# A nanobody against ribosomal protein S30

The target is 30S ribosomal protein S30 from Chloroflexota.

Target sequence: MTDEMPFEFEFHNEIDNLDDGLRDRAEERLVRLTKGHQDLIGASISLEPLVRAETVFLYRARVVAYVRPRNIVGVEKADTPEGALKGALDAVERQLRAKRDALHKPWERPDSGREAREQGGEVE

Starting nanobody, numbered sequentially: DVQLQASGGGSVQAGGSLRLSCVASQNVEDFILLGWYRQVPGSQRERVALILNGIPSYAGSVEGRFTISRDNAKNSIYLQMNNLKPEDSAVYYCRAIYEGTYWGQGTQVTVSS

Predicted structure:
């Protein structure tokens, strides 16, 4: 691998004339989530138009956050590229924060079927 | 609001060296990301060297030739570029991420064969 930069970041855009600032803001938001933690090591973003009858009617964003042991995925559709990306990032952030909370307070989790808790089935 | 002032670009023959500087308007010690990017016309900006959460790293194409450093007393980051090659020619930008993302103005680096 020729690029060994920390926080691997890929941005795959299929939307014409997209504002370069959107890529920068997405990267910034994800980088900020790394502060004080070592779990988020990169991300990949895909942004595409949804077409019906040759007309764009929505946009879809998919954000894959590289988080050990399993990646976190957020997907959102919206009527603007900015809205779709924001929603996908919101979903990733919510999931990441929940995972981090579980590592700090496992005793407060309901019987949700988490990995170790799934082996116990319904957490007593 | 953070302002970044980049300088140190210029023209140099292959094998030469340049040092880029970027002065921030406030203390850089707590910034999450500080770094250098470069862009050739018609291409996307690429990451060259970053200090992320205090840890420096480099693109493979510049590793061993470029060194990023930080001087917290001067609110500055630097890029020492040694053994320059024509493919290093680009506009170089410094970047900071703290409470937002901030870019310096570009500084042109031109490396002749």
């Amino acid at each position: 691998m020729t690029d060994e930069m920390p926080f691997e970041f890929e941005f795959h855009n299929e939307i014409d004339n997209l504002d370069d600032g959107l890529r920068d803001r997405a990267e910034e938001r994800l980088v900020r989530l790394t502060k004080g933690h070592q779990d988020l090591i990169g991300a990949s973003i895909s942004l595409e138009p949804l077409v019906r009858a040759e007309t764009v009617f929505l946009y879809r964003a998919r954000v894959v956050a590289y988080v050990r042991p399993r990646n976190i995925v957020g997907v959102e559709k919206a009527d603007t590229p900015e809205g779709a990306l924001k929603g996908a990032l919101d979903a990733v952030e919510r999931q990441l924060r929940a995972k981090r909370d579980a590592l700090h307070k496992p005793w407060e989790r309901p019987d949700s079927g988490r990995e170790a808790r799934e082996q116990g089935g319904e957490v007593e | 609001d953070v302002q970044l002032q980049a300088s140190g670009g210029g023209s140099v023959q292959a094998g030469g060296s340049l040092r880029l500087s970027c002065v921030a308007s406030q203390n850089v010690e707590d910034f999450i990301l500080l770094g250098w990017y470069r862009q050739v016309p018609g291409s996307q900006r690429e990451r060259v060297a970053l200090i992320l959460n205090g840890i420096p790293s480099y693109a493979g194409s510049v590793e061993g030739r470029f060194t990023i450093s930080r001087d917290n007393a001067k609110n500055s980051i630097y890029l020492q570029m040694n053994n320059l090659k024509p493919e290093d020619s680009a506009v170089y930008y410094c970047r900071a991420i703290y409470e937002g993302t901030y870019w310096g103005q570009g500084t042109q680096v031109t490396v002749s064969s």

All structures and outcomes here come from computation rather than measurement.

## CDR3 and its neighbouring loops

Problem 1. Imagine the starting binder with L50->M + T101->S. How does its affinity compare?

Solution. Predicted affinity is far higher, and this variant becomes the incumbent, the design later steps build on. In CDR2, L50 only grazes target M5 and P6, whereas the flexible M50 packs against target F7. In CDR3, S101 keeps threonine's packing and backbone hydrogen bond with target E28, while binder W103 loses its bond to target D24. The new hydrophobic contact may explain the gain, but neither substitution is tested alone.

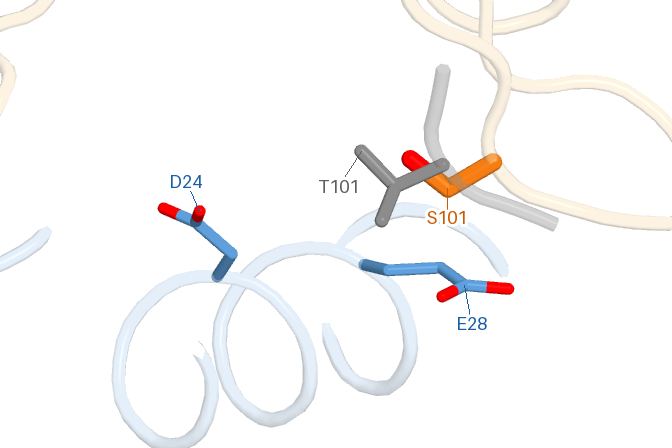
T101->S beside target D24 and E28, with the old side chain gray, the new one orange and target residues blue. Only one of the repeated predictions is pictured each time, with dashes for its possible hydrogen bonds; the text counts only contacts that most of the models share.

Problem 2. Does I55->E + S101->F bind better or worse than the incumbent?

Solution. Predicted binding is far worse, so the incumbent stays. Beforehand, I55 in CDR2 brushes target E4 and S101 holds target E28. The variant has no reliable pose, so charge repulsion at 55 and crowding at 101 are only possibilities.

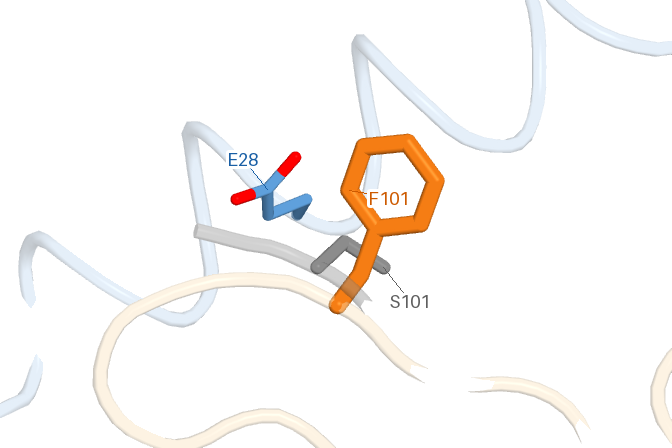
S101->F beside target E28.

Problem 3. Would you expect I32->Y + S101->R to loosen the binder's hold?

Solution. Yes, the modelled hold loosens greatly, and both are dropped. I32 in CDR1 ordinarily lies against target V31, R32 and K35. Arginine might seem to suit target E28, but no dependable pose emerges to show which larger side chain is at fault.

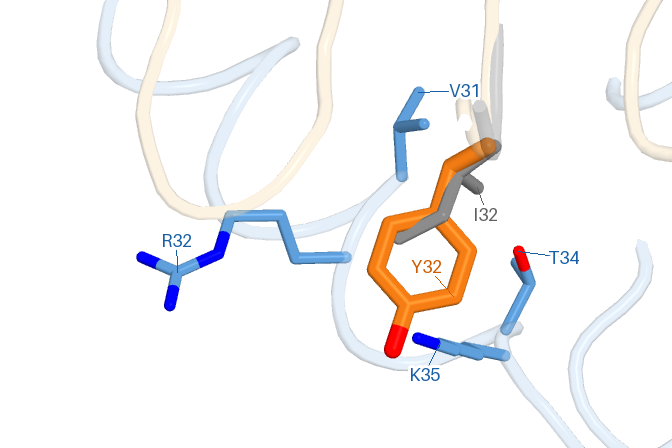
I32->Y, overlaid on the incumbent's pose, with target V31, R32, T34 and K35.

Problem 4. Does S57->V + E99->Y reduce binding?

Solution. Yes, predicted binding falls, and neither is kept. In CDR2, V57 adds target M5 to serine's contact with target P6. In CDR3, Y99 preserves the backbone hydrogen bond to target R32, and Y98 gains one. Framework Q44 loses its bond to target R23, but the contacts do not clearly explain the decline.

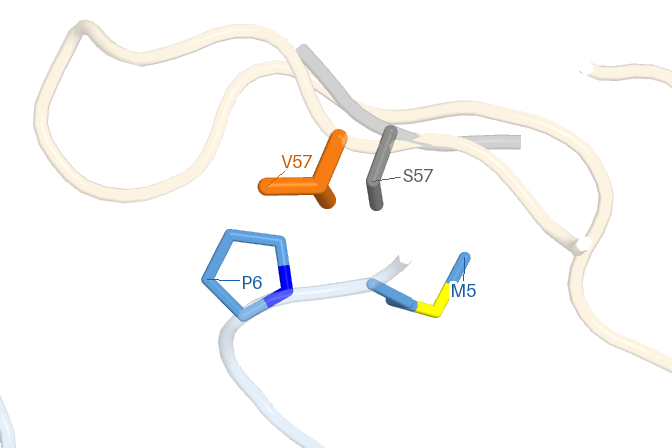
S57->V beside target M5 and P6.

Problem 5. Predict the effect of I32->A + L33->S on complex formation.

Solution. Formation is predicted to be strongly disfavoured, and the incumbent stands. Both original CDR1 residues pack against target V31. The variant cannot be placed confidently, plausibly because the smaller side chains remove that hydrophobic cover.

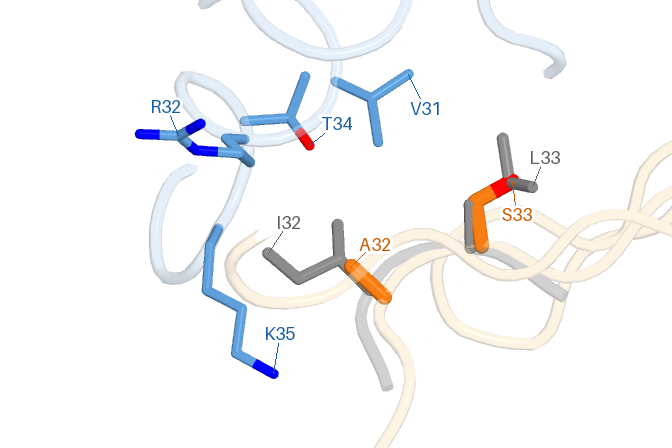
I32->A + L33->S beside target V31, R32, T34 and K35.

## CDR2 and its surroundings

Problem 6. Suppose the incumbent changes only by S57->G + Y98->G. How does affinity compare?

Solution. Computed affinity is far higher, and both substitutions enter the incumbent. G57 gives up serine's packing on target P6, but binder Y58 gains a backbone-to-backbone hydrogen bond with target D3, and binder M50 and L52 gain packing on target M5 and P6, respectively. G98 bonds through its backbone to target R32, which Y98 only skims. Glycine may let both loops settle closer, outweighing the loss of binder I97's packing on target R32 and binder S101's backbone bond to target E28.

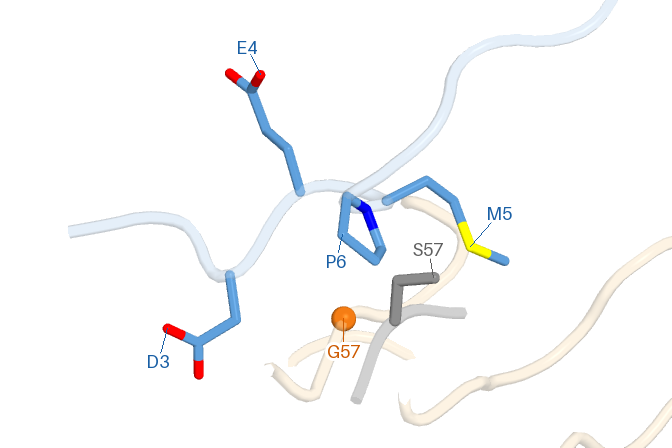
S57->G beside target D3, E4, M5 and P6.

Problem 7. You are considering ordering L52->Y + N53->S. Does it bind better or worse?

Solution. It is predicted to bind worse and is set aside. Y52 keeps leucine's packing on target P6 and F7 and hydrogen-bonds to target T34, which the shorter S53 releases. Despite some gains elsewhere, the backbone bonds from binder Y58 and G98 to target D3 and R32 disappear, suggesting an unhelpful shift.

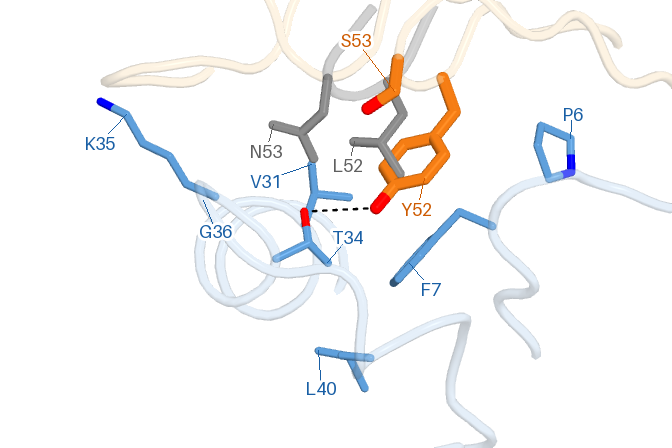
L52->Y + N53->S among target residues including P6, F7 and T34.

Problem 8. Should N53->H + G57->K loosen the hold?

Solution. Yes, the predicted hold is much looser, so neither carries forward. H53 still hydrogen-bonds to target T34, while K57 packs on target P6 and bonds to target M5's backbone. However, binder Y58 and S101 lose their bonds to target D3 and E28, and binder M50 leaves target M5. Lysine may obstruct the close approach glycine allows.

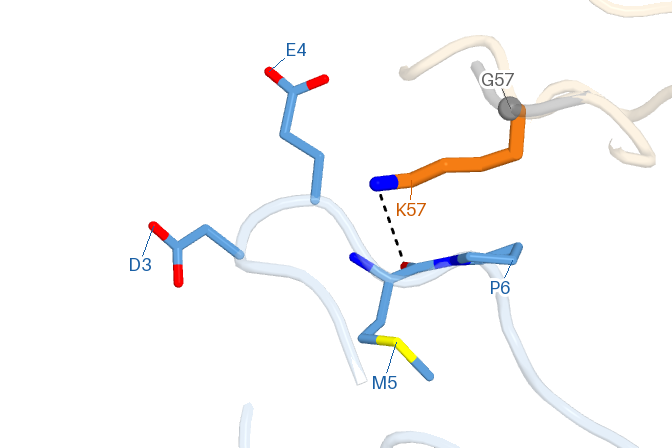
G57->K beside target D3, E4, M5 and P6.

Problem 9. Does L33->R + L52->F reduce binding?

Solution. Yes, expected binding drops sharply, and both leucines stay. L33 covers target V31, and L52 covers target P6 and F7. Charge or extra bulk may suit these nonpolar surfaces poorly, though there is no trustworthy pose to inspect.

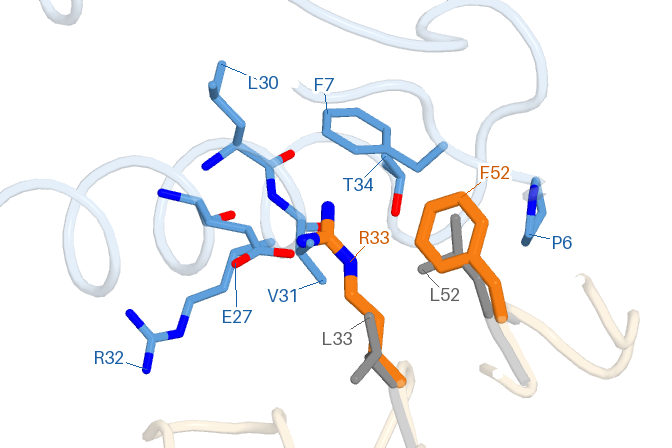
L33->R + L52->F, overlaid on the incumbent's pose, with target residues including P6, F7 and V31.

Problem 10. Predict how L33->I + N53->G affects complex formation.

Solution. Formation is predicted to be disfavoured, leaving the incumbent in place. I33 keeps target V31 and adds target F7, but G53 has no side chain to bond with target T34. Other contacts shuffle: binder W103 gains a bond to target D24, while binder Y37 loses one to target E27 and binder L52 leaves target F7. The losses apparently outweigh the gains.

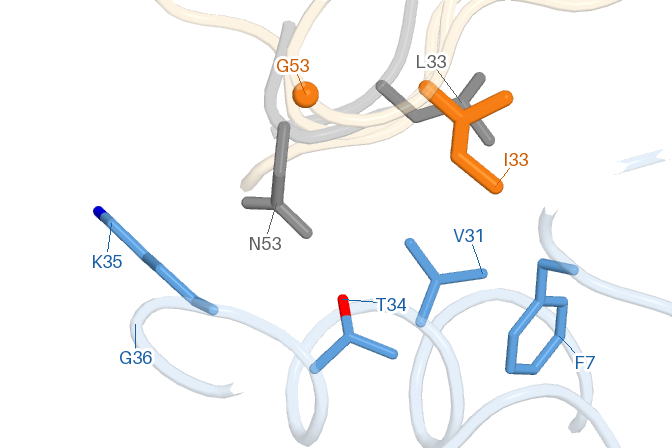
L33->I + N53->G among target residues including F7, V31 and T34.

Problem 11. Picture the incumbent with G57->Y + S101->A. What happens to affinity?

Solution. Predicted affinity is far lower, and the pair is discarded. Y57 packs on target P6, but binder L52 loses that contact and binder Y58 loses its backbone bond with target D3. A101 still touches target E28 but lacks serine's hydrogen-bonding hydroxyl. Either substitution could be costly.

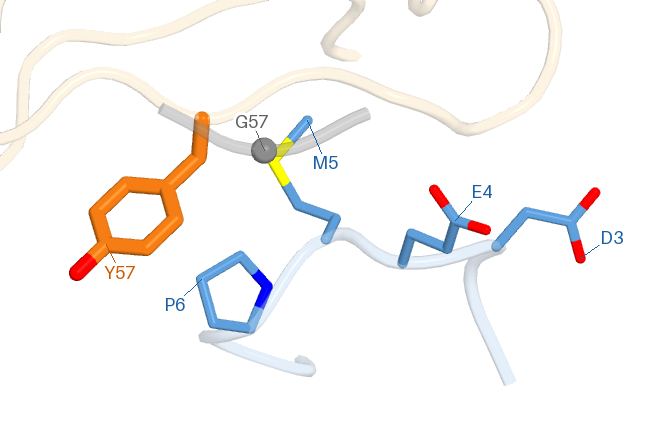
G57->Y beside target D3, E4, M5 and P6.

Problem 12. Is G57->W + G98->Q a better or worse binder to order?

Solution. Modelled binding is far worse, so both glycines remain. W57 rests on target M5 and P6 in place of binder M50, and binder Y58 again loses its backbone bond with target D3. Q98 forfeits the backbone bond to target R32. Packing from position 57 seems a poor trade for its neighbours' contacts.

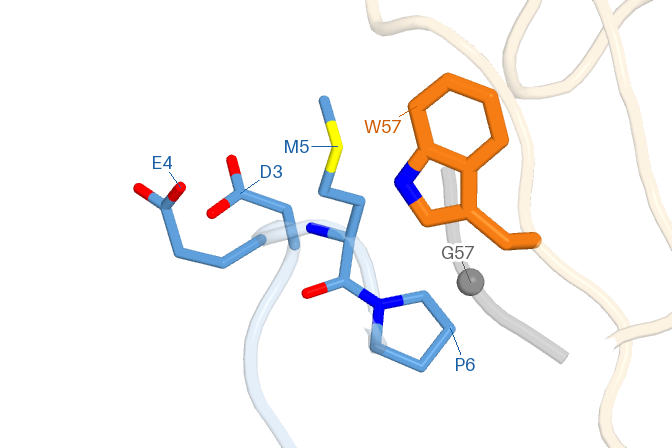
G57->W beside target D3, E4, M5 and P6.

Problem 13. Would I55->Y + Y58->H loosen the hold?

Solution. No, the predicted hold is about the same, and the incumbent is retained. Y55 packs on target P6, which isoleucine merely brushes. H58 trades packing on target D3 for a hydrogen bond and preserves their backbone pairing, which may matter more than the ring's identity.

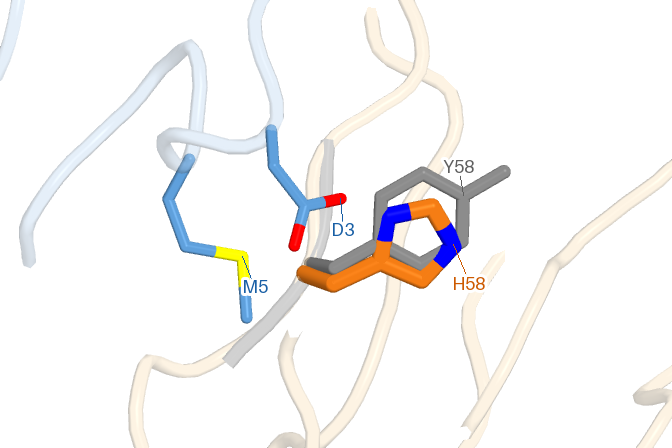
Y58->H beside target D3 and M5.

Problem 14. Does L52->E + A59->M reduce binding?

Solution. Yes, computed binding falls steeply, and neither is adopted. No convincing pose is found. Glutamate probably suits leucine's nonpolar site on target P6 and F7 poorly, although enlarging A59, which scarcely meets target M5, could also contribute.

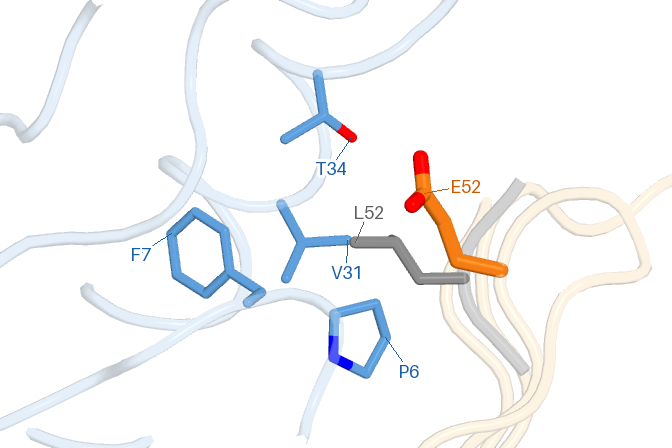
L52->E, overlaid on the incumbent's pose, with target P6, F7, V31 and T34.

## Around target V31 to K35

Problem 15. Predict the effect of N53->L + G98->Y on complex formation.

Solution. Formation is predicted to be strongly disfavoured, and the incumbent stays. L53 touches target T34 but cannot supply asparagine's hydrogen bond. Y98 loses the backbone bond to target R32, and binder S101 its bond to target E28. Binder I97's added packing on target R32 seems insufficient to replace these polar contacts.

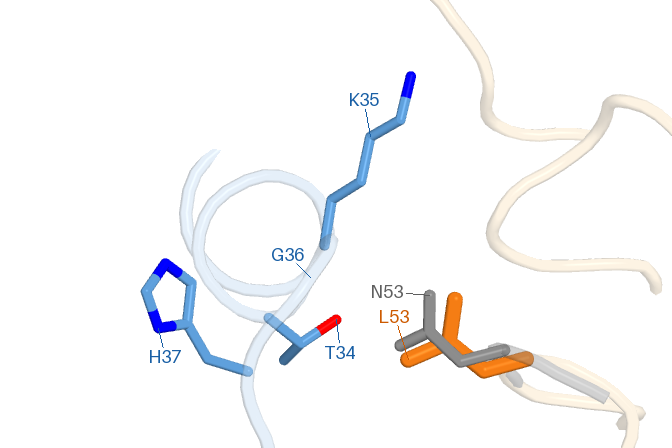
N53->L beside target T34, K35, G36 and H37.

Problem 16. Imagine changing only I32->F + P56->Q. How does affinity compare?

Solution. Predicted affinity is higher, and this becomes the incumbent. Like isoleucine, F32 packs on target V31, R32 and K35, while position 56 in CDR2 remains peripheral, near target E4. Binder I55 gains packing on target P6, but binder I97 and S101 lose theirs on target V31 and E28. The broader ring may cover its site better, though the contacts do not settle which substitution helps.

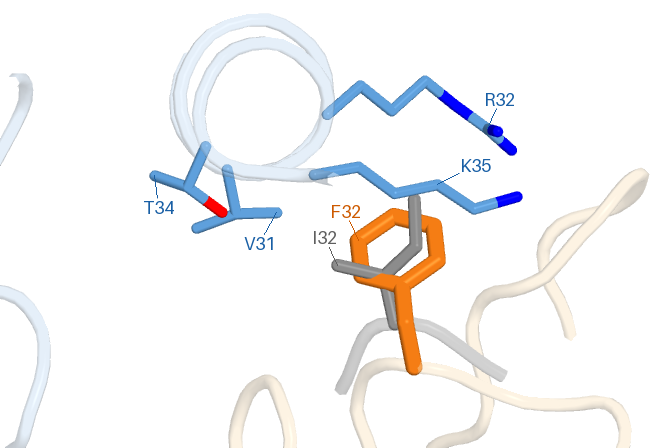
I32->F beside target V31, R32, T34 and K35.

## The whole interface

The best design carries I32->F + L50->M + P56->Q + S57->G + Y98->G + T101->S. Its modelled interface is confident, and its predicted binding is far better than the starting design's.

Final sequence: DVQLQASGGGSVQAGGSLRLSCVASQNVEDFFLLGWYRQVPGSQRERVAMILNGIQGYAGSVEGRFTISRDNAKNSIYLQMNNLKPEDSAVYYCRAIGEGSYWGQGTQVTVSS

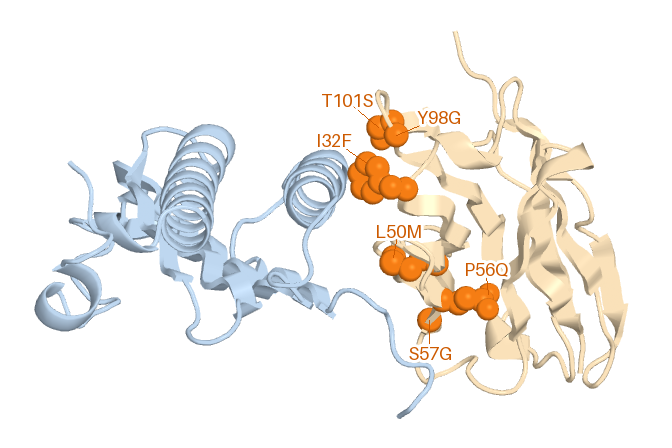
The final complex, with the target pale blue, the binder pale orange and side chains that differ from the start as orange spheres.

Because substitutions come in pairs, preferences at single positions are inferences. The predictions favour hydrophobic side chains in two places: binder F32 and L33 over target V31, and binder M50, L52 and I55 along target M5 to F7. They favour glycine at binder 57 and 98, accompanying backbone bonds from binder 58 to target D3 and binder 98 to target R32.

They also favour compact hydrogen-bonding groups, with binder N53 facing target T34 and binder S101 facing target E28. Binder R45, R47 and R95, never varied, form salt bridges with target D24 or E27.

The predictions argue against bulk at binder 57, 98 or 101, charge at 33 or 52, shrinking 32 and 33 together, and replacing N53.